Target, a STAS domain-containing protein from Streptomyces: MTKSAEFAEDGIPQGFVASGAHTYKSRGVATVTRDLSAPPDTWLLVVRGEFDRDTLPCLRAALDDAYAADAERIALDLSGVTFGDSSFLNELLEAHGHPGQLVLVGPFTGQIRRLFELTGTDQVLALAADRADAGLARHPG

Starting antibody Fv: VH: EVQLVQSGGDLVQPGGSLRLSCAVSGFTIDRFLMTWVRQAPGRGLEWVSLILFDRVIFYADSVKGRFTISRDNSKNTLYLQMNSLRVEDTAVYYCARLRTDFTPENDDDYWGQGTLVTVSS VL: DIQMTQSPSALSASVGDRVTITCQASQDVSKYVNWYQQKPGKAPKLLIYDASNLDTGVPSRFSGGGSGTDFTFTISSLQPEDIATYYCHQDYRSPLTFGQGTKVELK

This is the structural model for those sequences.
């Protein structure tokens, strides 16, 4: 089922188009897809594209759904993220502050890895090198 | 052609304020790591501050709470607002885009010409 | 904060001598050490980035090496135009600290 863009406050568009319960899209190049192959206690969210203030709503919506479901663990697969700015970084830090576990799953692109290193957020957030390191399903090569 | 043209250096008294400007041409500053580096007379280089994107900002401990880095995208200009100046802030101040692997276009360093700030009674 | 400690703080050498400068980081900085040359009254000039890569147009007599915490910078045959102060610099993690510098002079 495809959702229309939903206005947040005062009728202002949130800048995303939901296309079913499992996929969240922002306008442009950003998507988040819930991967149902994960164990029942885990929301695996596959995050793709470039993330800034304008594209962030799809990630926020996916995270909000995980929070509403009382997910014990959220795994964000960031291997498809090619760019993130201060808005993206703040969203990850806010998710870290929620009840439950958050793990960020690589391999991380050079921009994202360097952003985490430069800012020291790699010392605050839980990082896994890949899905296998996070205890999630592997894909044959 | 990339150019970083600095202005705003002056002689000020301790406790005074000054704003340094770094006007940039040849690239837009919004996706690049921009920094201020200073050098007191006869001394080494000291990193002062950086800005990356619009809100990833860091300061050296020696200037925290007194200095503010900012930019104006409409003018493609980097600023350093310096308040509560001290004699030990006397230095040549450089603005720079440092080579990084954040952006494929960031293939080299670019430095301004430097501007002298003198804090003296 | 990551401290960068250069050695020596100054040296004198003759034209043609090999010059070696070392830099030690207080924490692991991977390969993210750069080397700068500065002449009086000029902005610093990048020579070496990511420990060992020469910047565009830098003569091959300059080289760098190391990773982790221990880094070296070498001028294989000192030329008169190489008289300057040299700085190591880390850009692994903010704050982006410099070494204290090494002044290279002619004997």
């Amino acid at each position: 089922m495809t959702k229309s863009a939903e206005f947040a406050e005062d009728g202002i568009p949130q800048g995303f188009v939901a296309s079913g319960a499992h996929t969240y899209k922002s306008r442009g190049v950003a998507t988040v897809t819930r991967d149902l192959s994960a164990p029942p206690d885990t929301w695996l969210l596959v995050v793709r594209g470039e993330f800034d203030r304008d594209t962030l709503p799809c990630l926020r919506a996916a995270l909000d759904d995980a929070y509403a479901a009382d997910a014990e663990r959220i795994a964000l697969d960031l291997s498809g993220v090619t760019f993130g700015d201060s808005s993206f970084l703040n969203e990850l830090l806010e998710a870290h502050g929620h009840p439950g576990q958050l793990v960020l799953v690589g391999p991380f692109t050079g921009q994202i890895r360097r952003l985490f290193e430069l800012t020291g957020t790699d010392q605050v957030l839980a990082l896994a090198a890949d899905r296998a390191d996070a205890g999630l399903a592997r894909h044959p090569g | 052609e990339v150019q970083l043209v600095q202005s705003g250096g002056d002689l000020v008294q301790p406790g005074g304020s000054l704003r340094l400007s770094c006007a940039v041409s040849g690239f837009t500053i919004d996706r690049f790591l921009m920094t201020w580096v200073r050098q007191a007379p006869g001394r080494g280089l000291e990193w002062v501050s950086l800005i990356l994107f619009d809100r990833v900002i860091f300061y050296a401990d020696s200037v925290k709470g007194r200095f503010t880095i900012s930019r104006d995208n409409s003018k493609n200009t980097l600023y350093l607002q310096m308040n509560s100046l001290r004699v030990e802030d006397t230095a040549v101040y450089y603005c720079a885009r440092l080579r990084t692997d954040f952006t494929p276009e960031n293939d080299d360093d670019y430095w301004g010409q430097g501007t002298l700030v003198t804090v003296s009674s | 904060d990551i401290q960068m400690t250069q050695s020596p703080s100054a040296l004198s050498a003759s034209v043609g001598d090999r010059v070696t400068i070392t830099c030690q980081a207080s924490q692991d900085v991977s390969k993210y050490v750069n080397w700068y040359q500065q002449k009086p009254g000029k902005a610093p000039k990048l020579l070496i980035y990511d420990a060992s890569n020469l910047d565009t147009g830098v003569p091959s007599r300059f080289s760098g090496g190391g990773s982790g915490t221990d880094f070296t910078f070498t001028i294989s045959s000192l030329q008169p135009e190489d008289i300057a102060t040299y700085y190591c610099h880390q850009d692994y993690r903010s704050p982006l600290t410099f070494g204290q510098g090494t002044k290279v002079e002619l004997k």

The site centers on a helical stretch of the target around Arg114, Glu117, Leu118 and Thr119, gripped by CDR-L3 and CDR-H3, while CDR-H2 also reaches Phe83, Asp85 and Ser86. Antibody residues are prefixed H: (heavy) or L: (light) and numbered sequentially along each chain; target residues have no prefix. All structures and binding effects here are computed predictions, not experimental findings.

For binding to the target, L:p.Ser94Tyr in CDR-L3 is predicted to be detrimental. The serine makes a backbone-to-backbone hydrogen bond with Leu118. Tyrosine still bonds to that backbone and lies against Leu118 and Thr119, but the pose shifts and H:Phe53 leaves Phe83 and Asp85. The ring may be too bulky for the original pose.

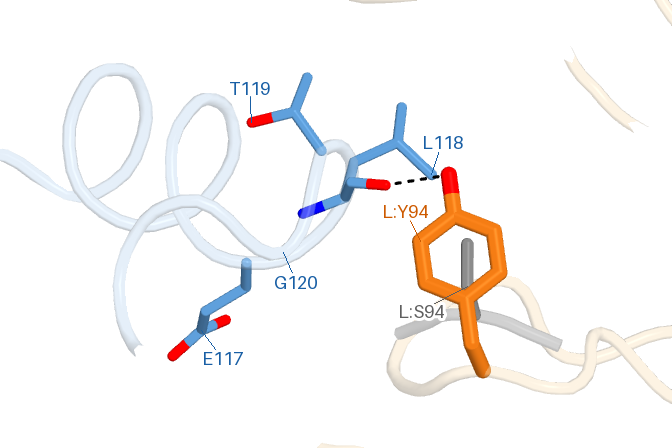
L:p.Ser94Tyr near Glu117 to Gly120, with the old binder laid onto the new pose, the old side chain gray, the new one orange and target residues blue. The close-ups each come from a single predicted structure, whose polar contacts are dashed; a bond that most other predictions lack is treated as absent in the text.

For H:p.Phe53Leu/p.Pro104Arg, the affinity prediction is an improvement over the starting design. The pose shifts, and CDR-H2 position 53 trades Phe83 and Asp85 for Ser86, Leu89 and Asn90. In CDR-H3, where proline has no lasting contact, arginine rests on Phe83 and forms salt bridges with Glu50 and Asp52. Both changes look complementary to the target, but neither can be credited alone. This mutant becomes the best design so far.

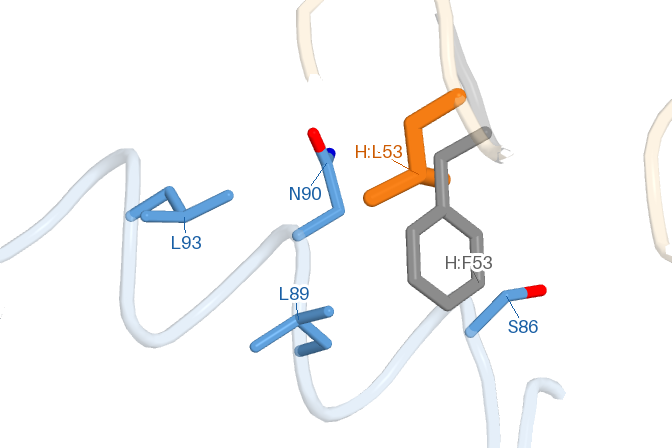
H:p.Phe53Leu with Ser86, Leu89, Asn90 and Leu93, the old binder laid onto the new pose.

After H:p.Phe58Ser in CDR-H2, predicted affinity is about the same. The ring's contact with Thr119 disappears and serine supplies no replacement, while L:Arg93 switches its salt bridge from Asp122 to Glu117. The phenyl ring seems to contribute little, and the mutation is not kept.

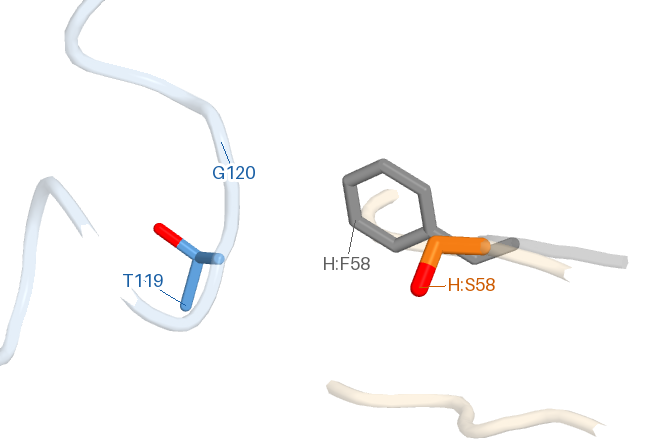
H:p.Phe58Ser beside Thr119 and Gly120.

L:p.Tyr92Asn/p.Leu96Phe, both in CDR-L3, is predicted to harm binding. The tyrosine lies against Glu117 and hydrogen-bonds to it, whereas asparagine only grazes the helix. Phenylalanine at 96 makes fuller contact with Leu118 than leucine does. Losing the tyrosine may outweigh that gain, though the pair cannot separate the effects. Neither mutation is kept.

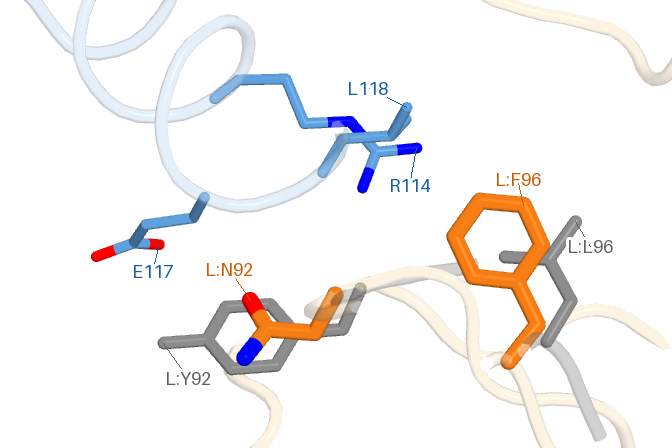
L:p.Tyr92Asn/p.Leu96Phe with Arg114, Glu117 and Leu118.

The affinity prediction for L:p.Arg93Gly is a decline from the best design so far. This CDR-L3 arginine forms a salt bridge with Asp122, and glycine merely brushes Glu117 and Leu118. Loss of the charge pair is a likely cause, although glycine may also loosen the loop. Arginine stays.

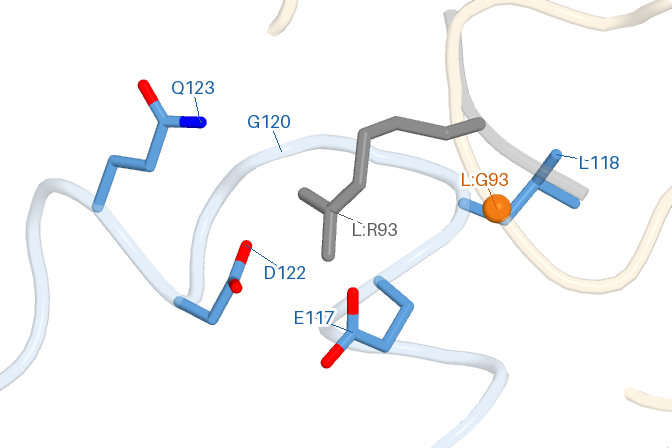
L:p.Arg93Gly with Glu117, Leu118, Asp122 and Gln123.

After L:p.Arg93Ile, predicted affinity is lower. Isoleucine makes contact with Glu117 but cannot replace the salt bridge to Asp122. Since both glycine and a bulky hydrophobe fall short, this acidic edge probably favors the positive charge, and arginine is retained.

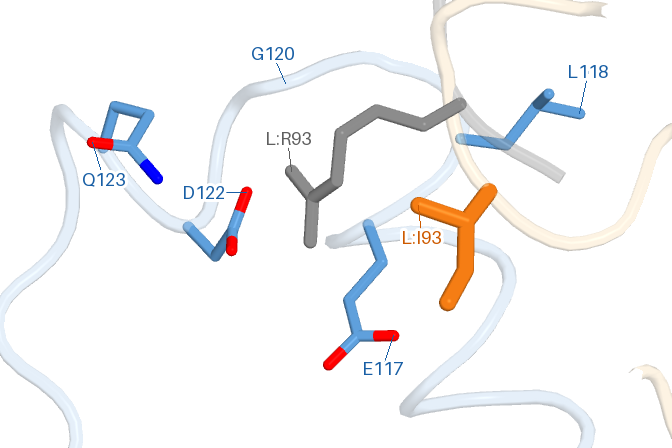
L:p.Arg93Ile with Glu117, Leu118, Asp122 and Gln123.

For binding, H:p.Leu52Asn/p.Asp101Trp is predicted to be strongly detrimental. Beforehand, the CDR-H2 leucine rests against Ser86, and the CDR-H3 aspartate has a salt bridge with Arg114 and a backbone hydrogen bond to Gln111. The mutant cannot be placed on the target reliably, so its contacts are unknown. Lost packing, lost charge or tryptophan's bulk could each be responsible, and both mutations are dropped.

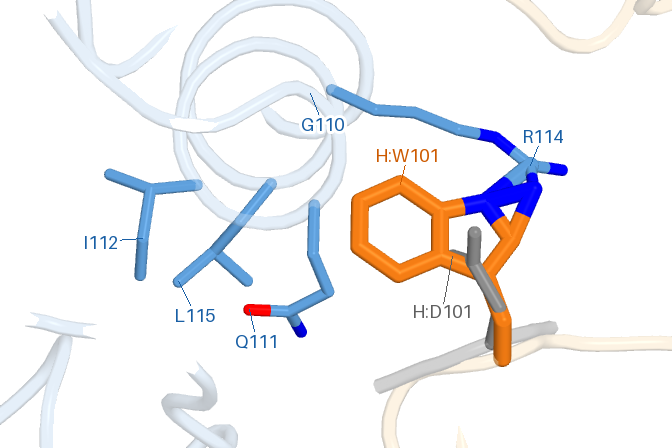
H:p.Asp101Trp with Gln111, Arg114, Leu115 and their neighbors.

For H:p.Leu33Tyr in CDR-H1, computed affinity declines from the best design so far. Both side chains sit against Leu118, but the mutant loses the backbone hydrogen bond from H:Asp101 to Gln111. The larger ring may disturb CDR-H3, though the contacts do not settle this. Leucine stays.

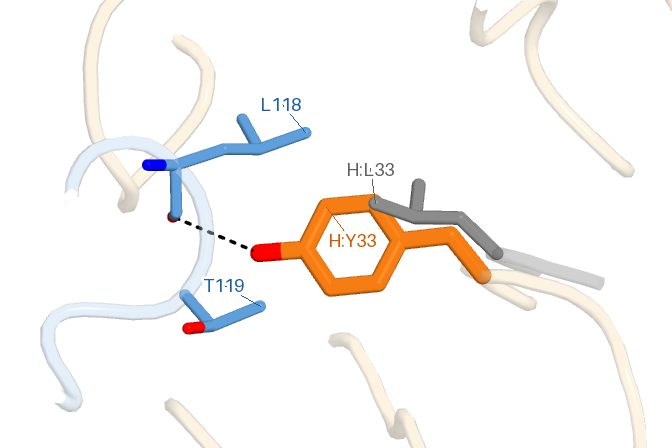
H:p.Leu33Tyr beside Leu118 and Thr119.

After H:p.Phe58His, predicted affinity is higher. Nonpolar contact with Thr119 gives way to a hydrogen bond with its backbone. Given the neutral result with serine, the position seems to reward a polar group long enough to reach that backbone. The gain comes despite loss of the bond between L:Ser94 and Leu118, and this mutant becomes the best design so far.

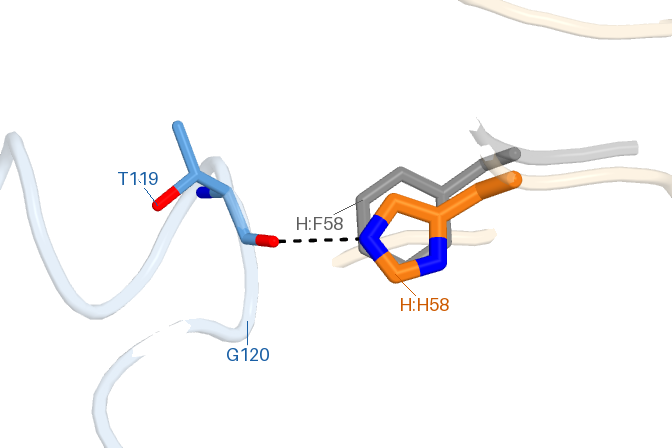
H:p.Phe58His beside Thr119 and Gly120.

L:p.Asp91Ile in CDR-L3 is predicted to benefit binding. It gives up a salt bridge with Arg114 but keeps the backbone hydrogen bond to that residue, and L:Leu96 now settles against Leu118. Perhaps burying a carboxylate near Leu118 costs more than the salt bridge returns. The mutation joins the best design so far.

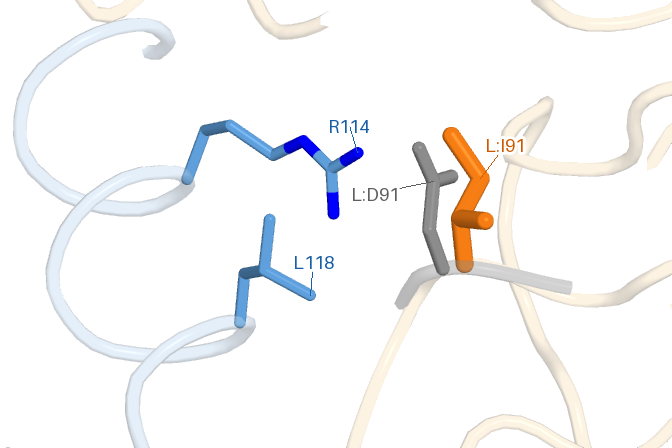
L:p.Asp91Ile with Arg114 and Leu118.

The affinity prediction for H:p.Arg55Leu in CDR-H2 is a large decline from the best design so far. The arginine lies along Leu93 and Glu94, hydrogen-bonds to the Leu93 backbone and forms a salt bridge with Glu94. Leucine keeps only nonpolar contact with Leu93, and H:Leu53 loses Leu89. The arginine's polar tip appears to anchor the loop to this helix, and it is retained.

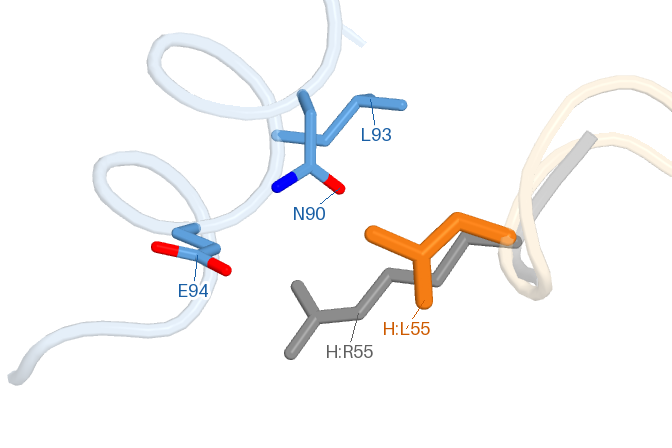
H:p.Arg55Leu with Asn90, Leu93 and Glu94.

After L:p.Ser52Asp/p.Ser94Gln, predicted affinity is lower. Position 52, in CDR-L2, stays clear of the target in either form, and glutamine at 94, like the serine by now, makes only glancing contact. L:Tyr92 loses its hydrogen bond to Glu117 and L:Leu96 leaves Leu118, although CDR-H3 gains polar contacts. Crowding at 94 would fit the tyrosine result, but the added negative charge cannot be excluded as a cause. Neither mutation is kept.

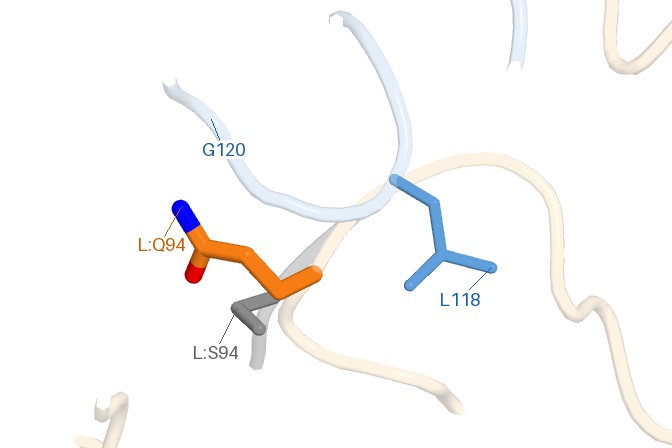
L:p.Ser94Gln beside Leu118 and Gly120.

For binding, L:p.Tyr92Gly is predicted to be detrimental. The backbone hydrogen bond with Leu118 survives, but the ring's packing and hydrogen bond with Glu117 are gone. A new salt bridge between L:Arg93 and Glu117 does not make up the difference. This suggests that the tyrosine side chain itself matters, and it stays.

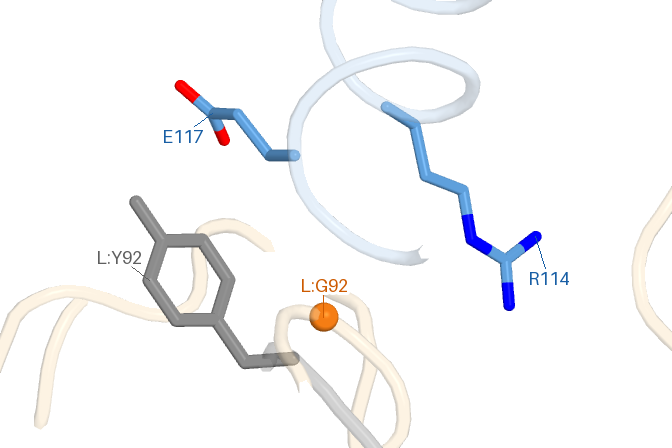
L:p.Tyr92Gly with Arg114 and Glu117.

For H:p.Phe102Leu in CDR-H3, computed affinity is essentially level with the best design so far. Leucine keeps Leu115 and Leu118 but loses Arg114, while H:Thr100 picks up contact with Leu118. Hydrophobic cover seems to matter more here than aromaticity. With no gain, phenylalanine is retained.

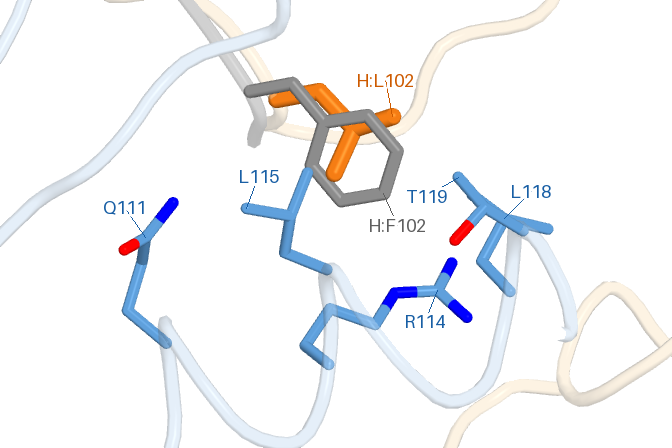
H:p.Phe102Leu with Gln111, Arg114, Leu115, Leu118 and Thr119.

After H:p.Thr28Asp/p.Asn106Pro, predicted affinity is about the same. These CDR-H1 and CDR-H3 positions have no lasting contact with the target before or after, which probably explains the indifference. The pair is not carried forward.

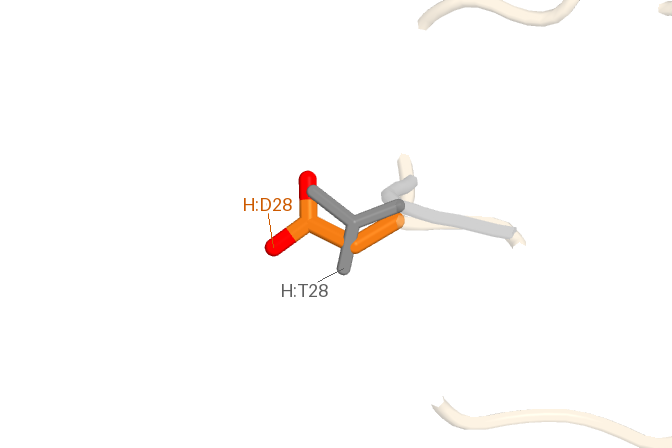
H:p.Thr28Asp, with no target residue close enough to be drawn.

The best design overall combines H:p.Phe53Leu/p.Phe58His/p.Pro104Arg with L:p.Asp91Ile. It is predicted to bind far better than the starting design, and its interface is modelled with confidence.

Final antibody Fv: VH: EVQLVQSGGDLVQPGGSLRLSCAVSGFTIDRFLMTWVRQAPGRGLEWVSLILLDRVIHYADSVKGRFTISRDNSKNTLYLQMNSLRVEDTAVYYCARLRTDFTRENDDDYWGQGTLVTVSS VL: DIQMTQSPSALSASVGDRVTITCQASQDVSKYVNWYQQKPGKAPKLLIYDASNLDTGVPSRFSGGGSGTDFTFTISSLQPEDIATYYCHQIYRSPLTFGQGTKVELK

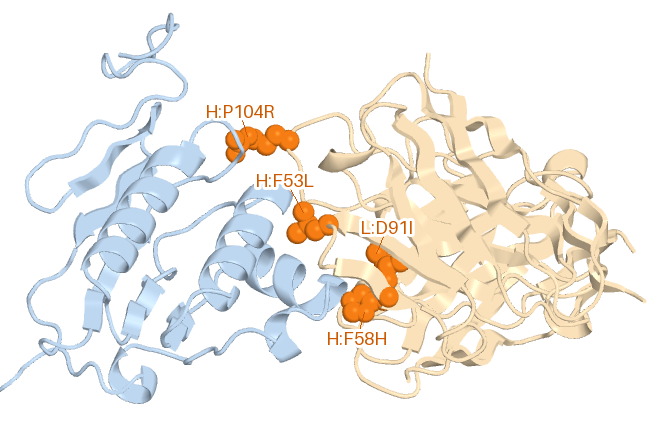
The whole final complex, with the target pale blue, the binder pale orange and side chains that differ from the start as orange spheres.

The predictions favor a hydrophobic center with polar anchors around it. Leu115 and Leu118 take nonpolar cover: phenylalanine or leucine at H:102, with leucines at H:33 and L:96 against Leu118. Beside them, isoleucine is preferred to aspartate at L:91, even at the cost of a salt bridge with Arg114. The Thr119 backbone favors histidine at H:58, and Glu117 favors tyrosine at L:92.

The acidic rim suits arginines, most clearly H:Arg55 at Glu94 and also L:Arg93 at Asp122. H:Arg104 at Glu50 and H:Leu53 against Ser86, Leu89 and Asn90 are supported only as a pair. The predictions argue against replacing H:Arg55 or L:Arg93 with uncharged residues, trimming L:Tyr92, or putting tyrosine at H:33 or L:94. H:Leu52 and H:Asp101 are safest left in place, since changing them together brings a large predicted loss.